The target is adenosylhomocysteine nucleosidase from Eubacteriales.

Target sequence: MKKVGIIGAMPIEVDIIKNELENCFVETHAGLDYYIGKIKDIEVILLVCGIGKVNAAVYTQILIDQYSVDAIINTGIAGGLSDDIKHLSVVISNQLTYYDVRRIQMINCFPNQEFFIADANLIDLAIKISKSYDLDYHIGTIISGEDFITDTRRKKELHQIYKALCVEMEGAAIAHTAFVNNIPFLVIRSISDLANEATVKDYKKFEEIAAHKSANLAKEMIYHL

Starting binder sequence: SEEMRELRELARAILRAVEAGDIAGIDKYVDEAAEFIKKHFPDLNPGISHDVELFREALEESDPAEKIKVAEIFRTYVADVLAMKEKREEEERQ

In silico complex, binder last:
Amino acid sequence: MKKVGIIGAMPIEVDIIKNELENCFVETHAGLDYYIGKIKDIEVILLVCGIGKVNAAVYTQILIDQYSVDAIINTGIAGGLSDDIKHLSVVISNQLTYYDVRRIQMINCFPNQEFFIADANLIDLAIKISKSYDLDYHIGTIISGEDFITDTRRKKELHQIYKALCVEMEGAAIAHTAFVNNIPFLVIRSISDLANEATVKDYKKFEEIAAHKSANLAKEMIYHL
Amino acid sequence: SEEMRELRELARAILRAVEAGDIAGIDKYVDEAAEFIKKHFPDLNPGISHDVELFREALEESDPAEKIKVAEIFRTYVADVLAMKEKREEEERQ
Repeated sequence: MKKVGIIGAMPIEVDIIKNELENCFVETHAGLDYYIGKIKDIEVILLVCGIGKVNAAVYTQILIDQYSVDAIINTGIAGGLSDDIKHLSVVISNQLTYYDVRRIQMINCFPNQEFFIADANLIDLAIKISKSYDLDYHIGTIISGEDFITDTRRKKELHQIYKALCVEMEGAAIAHTAFVNNIPFLVIRSISDLANEATVKDYKKFEEIAAHKSANLAKEMIYHL
Repeated sequence: SEEMRELRELARAILRAVEAGDIAGIDKYVDEAAEFIKKHFPDLNPGISHDVELFREALEESDPAEKIKVAEIFRTYVADVLAMKEKREEEERQ
């Protein structure tokens, strides 16, 4: 592994990693700054793509085209959907999908994937690191869509339909883009809220703390690539 | 290490305060643990000093029921700090 793309949707999701880049310089593509530098022996291309599926897909495709990254890691925060998920739990994706795109569309329209499958080697590394730090980590499905989920009824419905551990707004789009370009990817998220009536308060209090935890796991992965 | 032992004792004090519903104890021991981390582990991980300050701010803005929740989440954070320090010490021995 020589070159990795690091994607967050908000600055707090990547700034810990950005601030550790050696020999960092900036290149701008389609109005967005890409931060290029090194951590240990790995070249890192880092960006803050903006919130939502469209931003994530656009700037992930540019990342791939301009830099030919060997792998993509998405770091950030998410709302917990499973009863096993707590604040600051780590969720390591094994697969991703959208909850706001019709299933028949996912199956019958290009790229004909109901789920996007994360890279087994990246999963294994994330597990090894999570174990070494005794983190509360879980491996499973992450779902993405454009809504901020703040009510228990919707939370339960999404968990029942998808068996998803957590929900956020970019992961599946990044996975989708990486899939069609044959780029290994992993989405890792830390839990800022439990996708219920307390979510707005939880998000305000814990978003940055959770973002740092996810970013630190991604950083430790880079040291071992 | 002595610092890790002291931090574990503060974490246990927080747990006892949470179990007893002792809000003043929660405020006291979370504050003490936050200051201890800033003093003894400020460079253990990027953002650690800022994170513990965010916990102190979250406690200050919280009613008693929310303070219990914040304290429980903070204990998870302290456990992460302790595990990270232990990992660093293990790597130095190797």

All structures and substitution effects here come from computational prediction, not measurement.

What do I73H and M84Y, both in helix 4, do to the starting binder? They are predicted to be severely deleterious. I73 packs against the target's H87, L88 and F206, and M84 against its Y133. The variant has no reliable placement, perhaps because a polar histidine suits that largely hydrophobic patch poorly, or because tyrosine is too bulky.

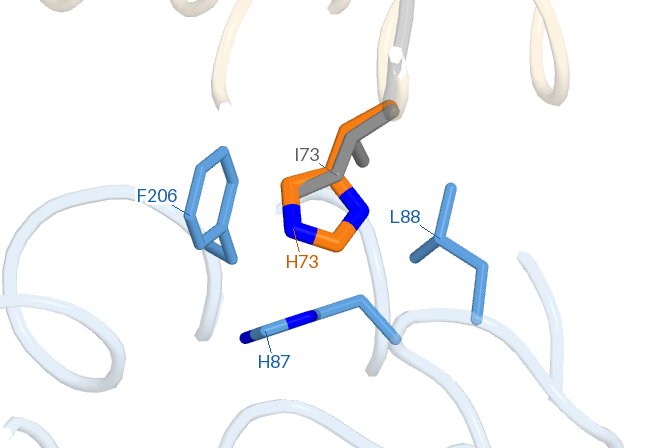
I73H overlaid on the earlier pose near the target's H87, L88 and F206, with the old side chain gray, the new one orange and target residues blue. Throughout, dashed lines are the polar contacts of just the one model drawn; a bond that most other predictions lack is treated as absent in the text.

How does the binder respond to P46R and F55Y? It comes out far behind in the prediction, with no trustworthy pose. Loop residue P46 rests on the target's I16, and F55, in helix 3, on its F206 and I209. Both substitutions bring polar groups to nonpolar contacts, a plausible cost.

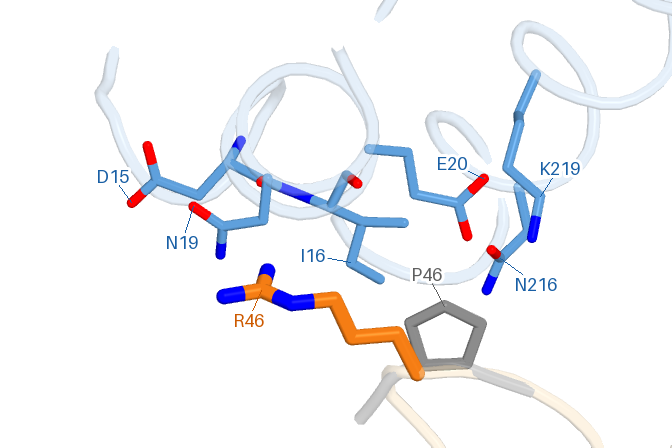
P46R overlaid on the earlier pose near the target's I16, N19 and N216.

What about N45H, L54E and K87L together? They are computed to be highly unfavorable, leaving the pose uncertain. N45 hydrogen-bonds to the target's N216, L54 packs on its E208 and I209, and K87 on its S132 and Y133. Charge repulsion between the new glutamate and E208 is one possible cause.

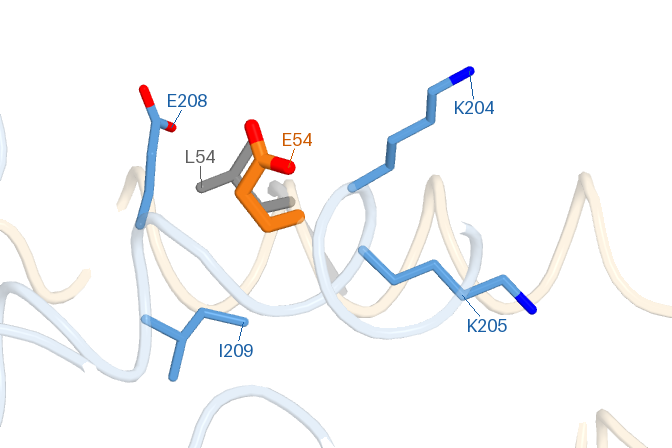
L54E beside the target's K205, E208 and I209.

What happens with the larger side chains of L54F, F55W and A83H? The set is predicted to be very damaging, and no dependable complex emerges. L54 and F55 share the target's I209, while A83 sits against its Y133. These contacts may leave little room for extra bulk.

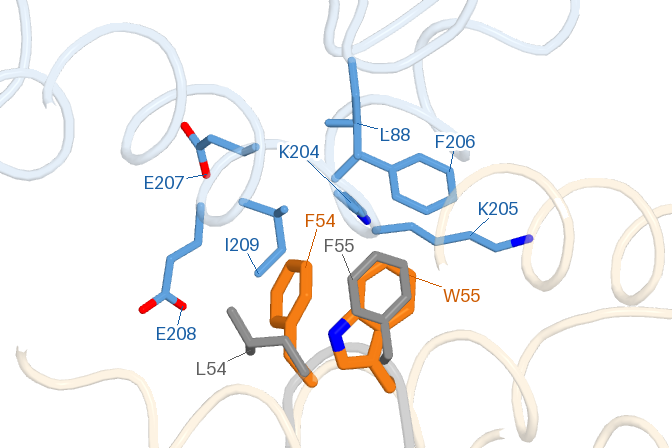
L54F and F55W near the target's F206, E208 and I209.

How do P46I, G47L and D80E fare? They fall far behind in the prediction. L47 gains packing on the target's I16 and H212, and E80 keeps the salt bridge to K213 while reaching L135. However, I46 loses steady contact, and the binder's D51 and Y77 leave the target's I209, as N45 stops packing on N216. The added bulk may unseat the binder.

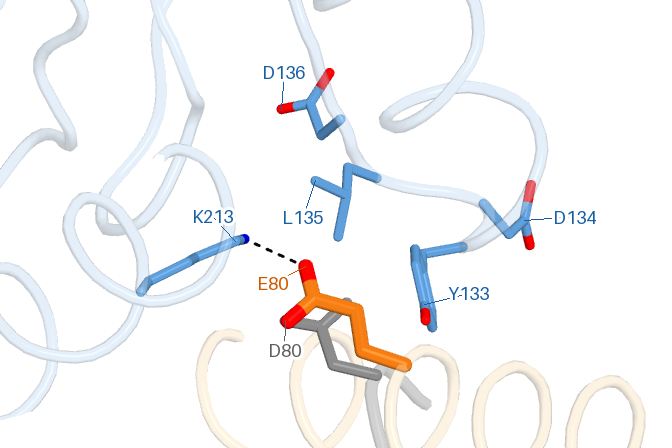
D80E near the target's L135 and K213.

What comes of combining G47L with K69M and Y77R? This trial is predicted to be strongly deleterious, with no credible pose. G47 only grazes the target's H212, but K69 forms a salt bridge with its D202, and Y77 covers its I209. Replacing that aromatic cover with a charge may be costly, as may crowding at position 47.

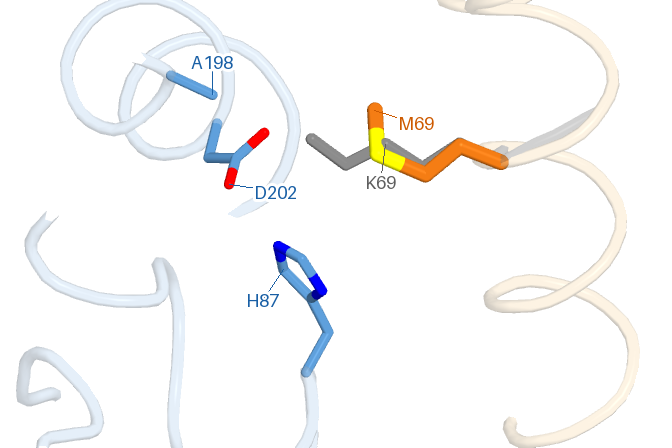
K69M overlaid on the earlier pose near the target's H87 and D202.

Where do A58D and D80Y leave the design? It comes out behind in the prediction. D58 packs on the target's K205 as alanine did, without forming a salt bridge. Y80 packs on the target's L135 and K213 and hydrogen-bonds to N216, but these gains may not repay the lost charge pairing with K213.

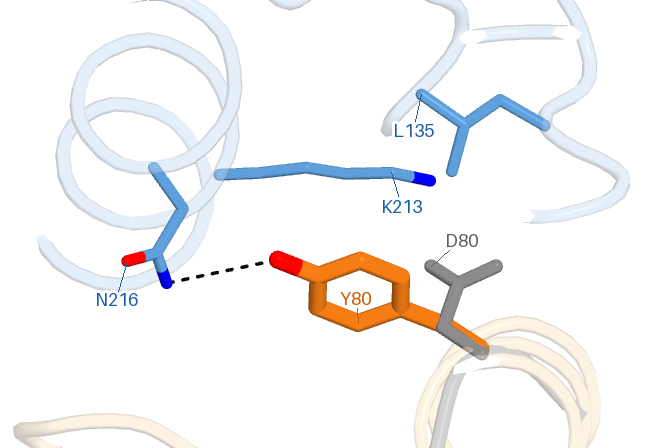
D80Y among the target's L135, K213 and N216.

What is the effect of N45Q with A79K? The pair is predicted to be beneficial and becomes the running best. In the loop, Q45 still packs on the target's N216 but loses the hydrogen bond. In helix 4, where A79 had no steady contact, K79 just reaches the target's D134. Charge attraction might help, though the contacts do not clearly explain the gain.

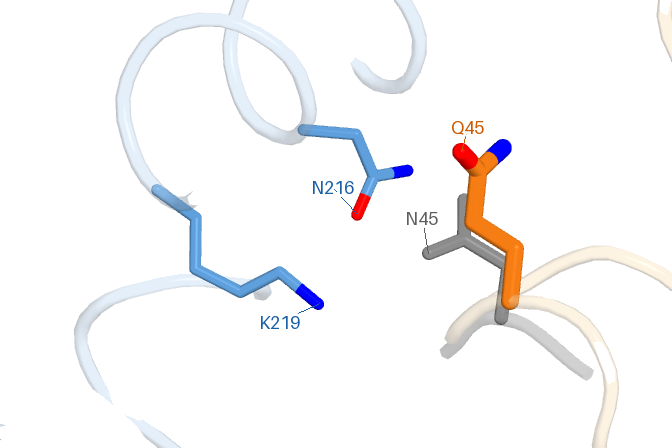
N45Q beside the target's N216 and K219.

How does this running best take Y77R and D80Y? They are computed to be very unfavorable, and the binder cannot be placed with confidence. Y77 packs on the target's L88 and I209, and D80 pairs with its K213. The substitutions remove an aromatic ring and an acid while adding positive charge near that lysine, a likely mismatch.

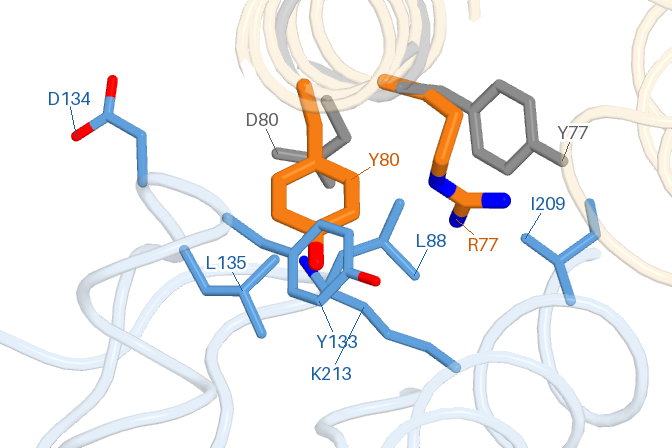
Y77R and D80Y overlaid on the earlier pose near the target's L88, I209 and K213.

What follows from Q45D, D80E and K87R? Together they are predicted to be severely damaging, with no reliable pose. Q45 packs on the target's N216, D80 bridges to its K213, and K87 lies on its S132 and Y133. Two substitutions preserve charge, so shape may matter, or the new acid at 45; the contacts cannot tell.

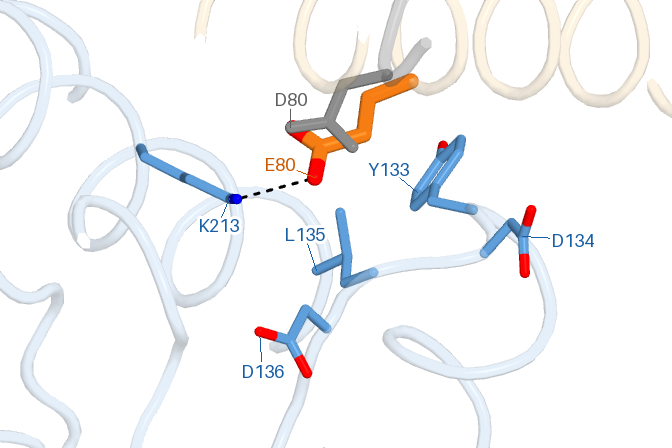
D80E near the target's D134, L135 and K213.

And if the substitutions are Q45H, H50R and K69Q? The design comes out ahead in the prediction, and all three are carried forward. H45 restores a hydrogen bond to the target's N216. In helix 3, R50 turns a hydrogen bond with the target's E208 into a salt bridge, as suits arginine's dependable positive charge. Q69 gives up the bridge to the target's D202, so that pairing appears dispensable. Credit cannot be divided among the three.

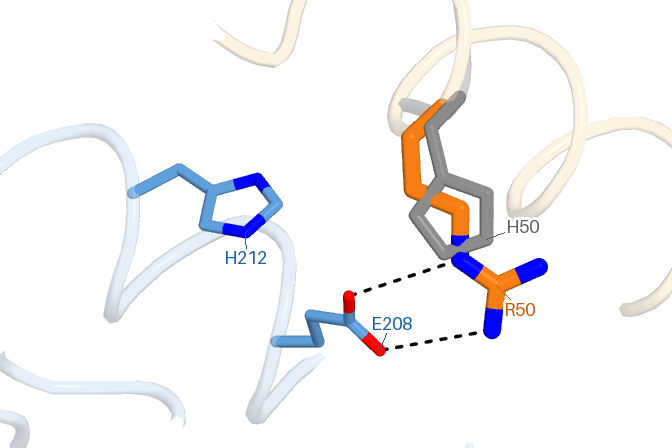
H50R beside the target's E208 and H212.

What does a trial of D51E, F55Y and K87F show? It is predicted to be highly deleterious, and the pose becomes doubtful. D51 packs on the target's I209 and H212 and hydrogen-bonds to the latter, a geometry that a longer acid could upset. F55Y again brings a hydroxyl toward the target's F206 and I209, while F87 replaces a flexible chain beside its Y133 with a rigid ring.

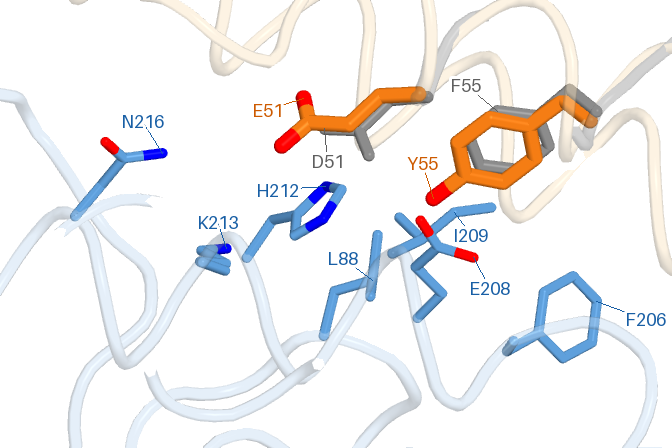
D51E and F55Y overlaid on the earlier pose near the target's F206, I209 and H212.

What does shortening two side chains through E66D and I73A do? The pair is computed to be strongly unfavorable. D66 retains salt bridges to the target's K201 and K205, but A73 touches only F206, losing H87 and L88. The binder's Q69 picks up H87, while its H45 stops packing on N216. Thinner hydrophobic packing at 73 is a likely contributor.

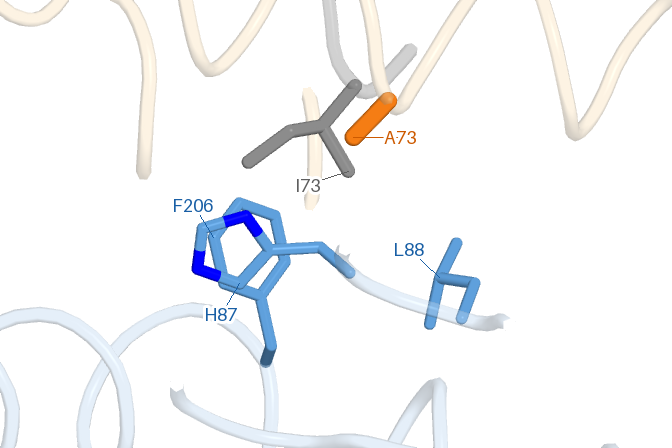
I73A facing the target's H87, L88 and F206.

How do P46W and I73T compare with the running best? They come out behind in the prediction. P46 packs on the target's I16 and K219, with a backbone hydrogen bond to N216; W46 instead lies on I16, N19 and H212. The smaller, more polar T73 keeps the target's L88 and F206 but cedes H87 to the binder's Q69. Either change could be responsible.

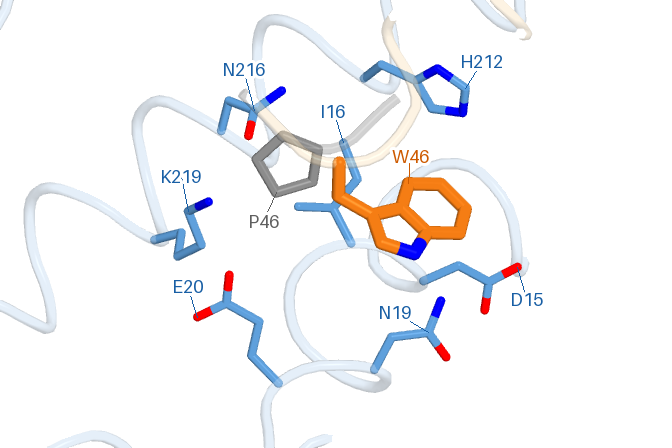
P46W near the target's I16, N19 and H212.

What results from F55A with R88N? They are predicted to be very damaging. A55 loses the target's F206 and scarcely reaches I209. The binder's residue 88 only brushes the target before and after, so losing the phenyl ring is the more plausible cause.

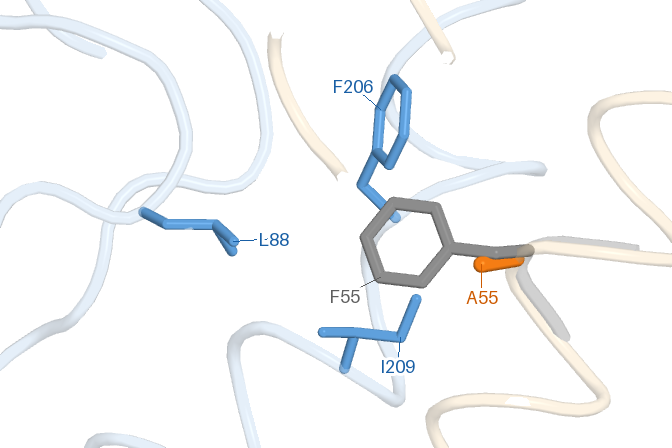
F55A facing the target's L88, F206 and I209.

Where do P46S and K87V lead? They are predicted to be advantageous and join the running best. S46 exchanges proline's contacts for a hydrogen bond to the target's N19. The binder's H45 takes over packing on I16, though it loses its hydrogen bond to N216. V87 leaves the target's S132 but keeps Y133, whose ring may suit a compact nonpolar neighbor. Neither substitution is tested alone.

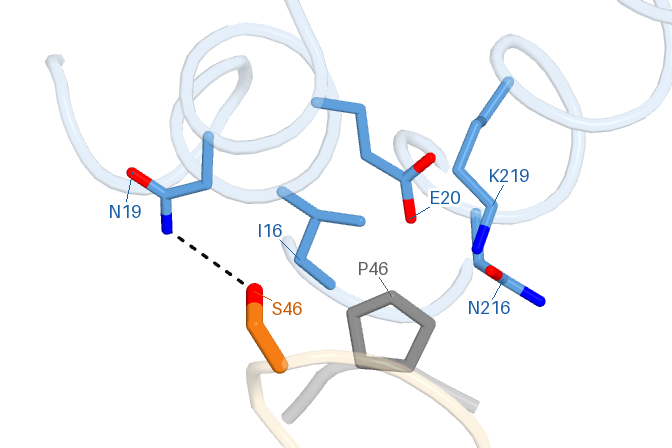
P46S near the target's I16, N19 and N216.

What is the outcome of L44K, E66D and D80V? The set is computed to be unfavorable. K44 makes no steady contact, and D66 keeps its bridges. V80 packs on the target's L135 but cannot pair with K213, and the binder's K79 loses a hydrogen bond to the backbone of D134. The loop also rearranges, with H45 trading the target's I16 and N216 for E20 and K219. Losing the acid at 80 may contribute.

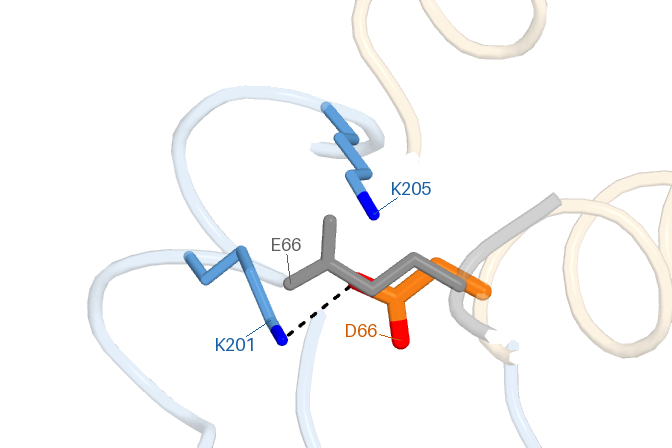
E66D beside the target's K201 and K205.

The overall best carries N45H, P46S, H50R, K69Q, A79K and K87V, and comes out far ahead of the start in the prediction, with a confidently modelled interface.

Final binder sequence: SEEMRELRELARAILRAVEAGDIAGIDKYVDEAAEFIKKHFPDLHSGISRDVELFREALEESDPAEKIQVAEIFRTYVKDVLAMKEVREEEERQ

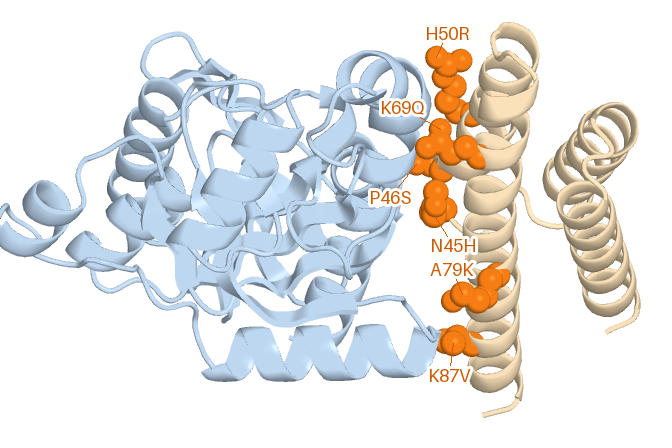
The final complex, with the target pale blue, the binder pale orange and side chains differing from the start as orange spheres.

What, then, does this target want from a binder? The predictions favor a hydrophobic core of L54, F55, I73 and Y77 over the target's L88, F206 and I209, with D51 hydrogen-bonding to its H212. Around this they favor complementary charges: R50 for the target's E208, E66 for its K201 and K205, and D80 for its K213. At the edges, they favor A83, M84 and V87 against the target's Y133, K79 by its D134 backbone, H45 on its I16 and N216, and a small polar S46 by its N19.

They disfavor shrinking, enlarging or adding polarity to the core, placing leucine at 47, and replacing D80, even with glutamate. Because substitutions always come in groups, these preferences are inferences, and new contacts alone do not guarantee better predicted binding.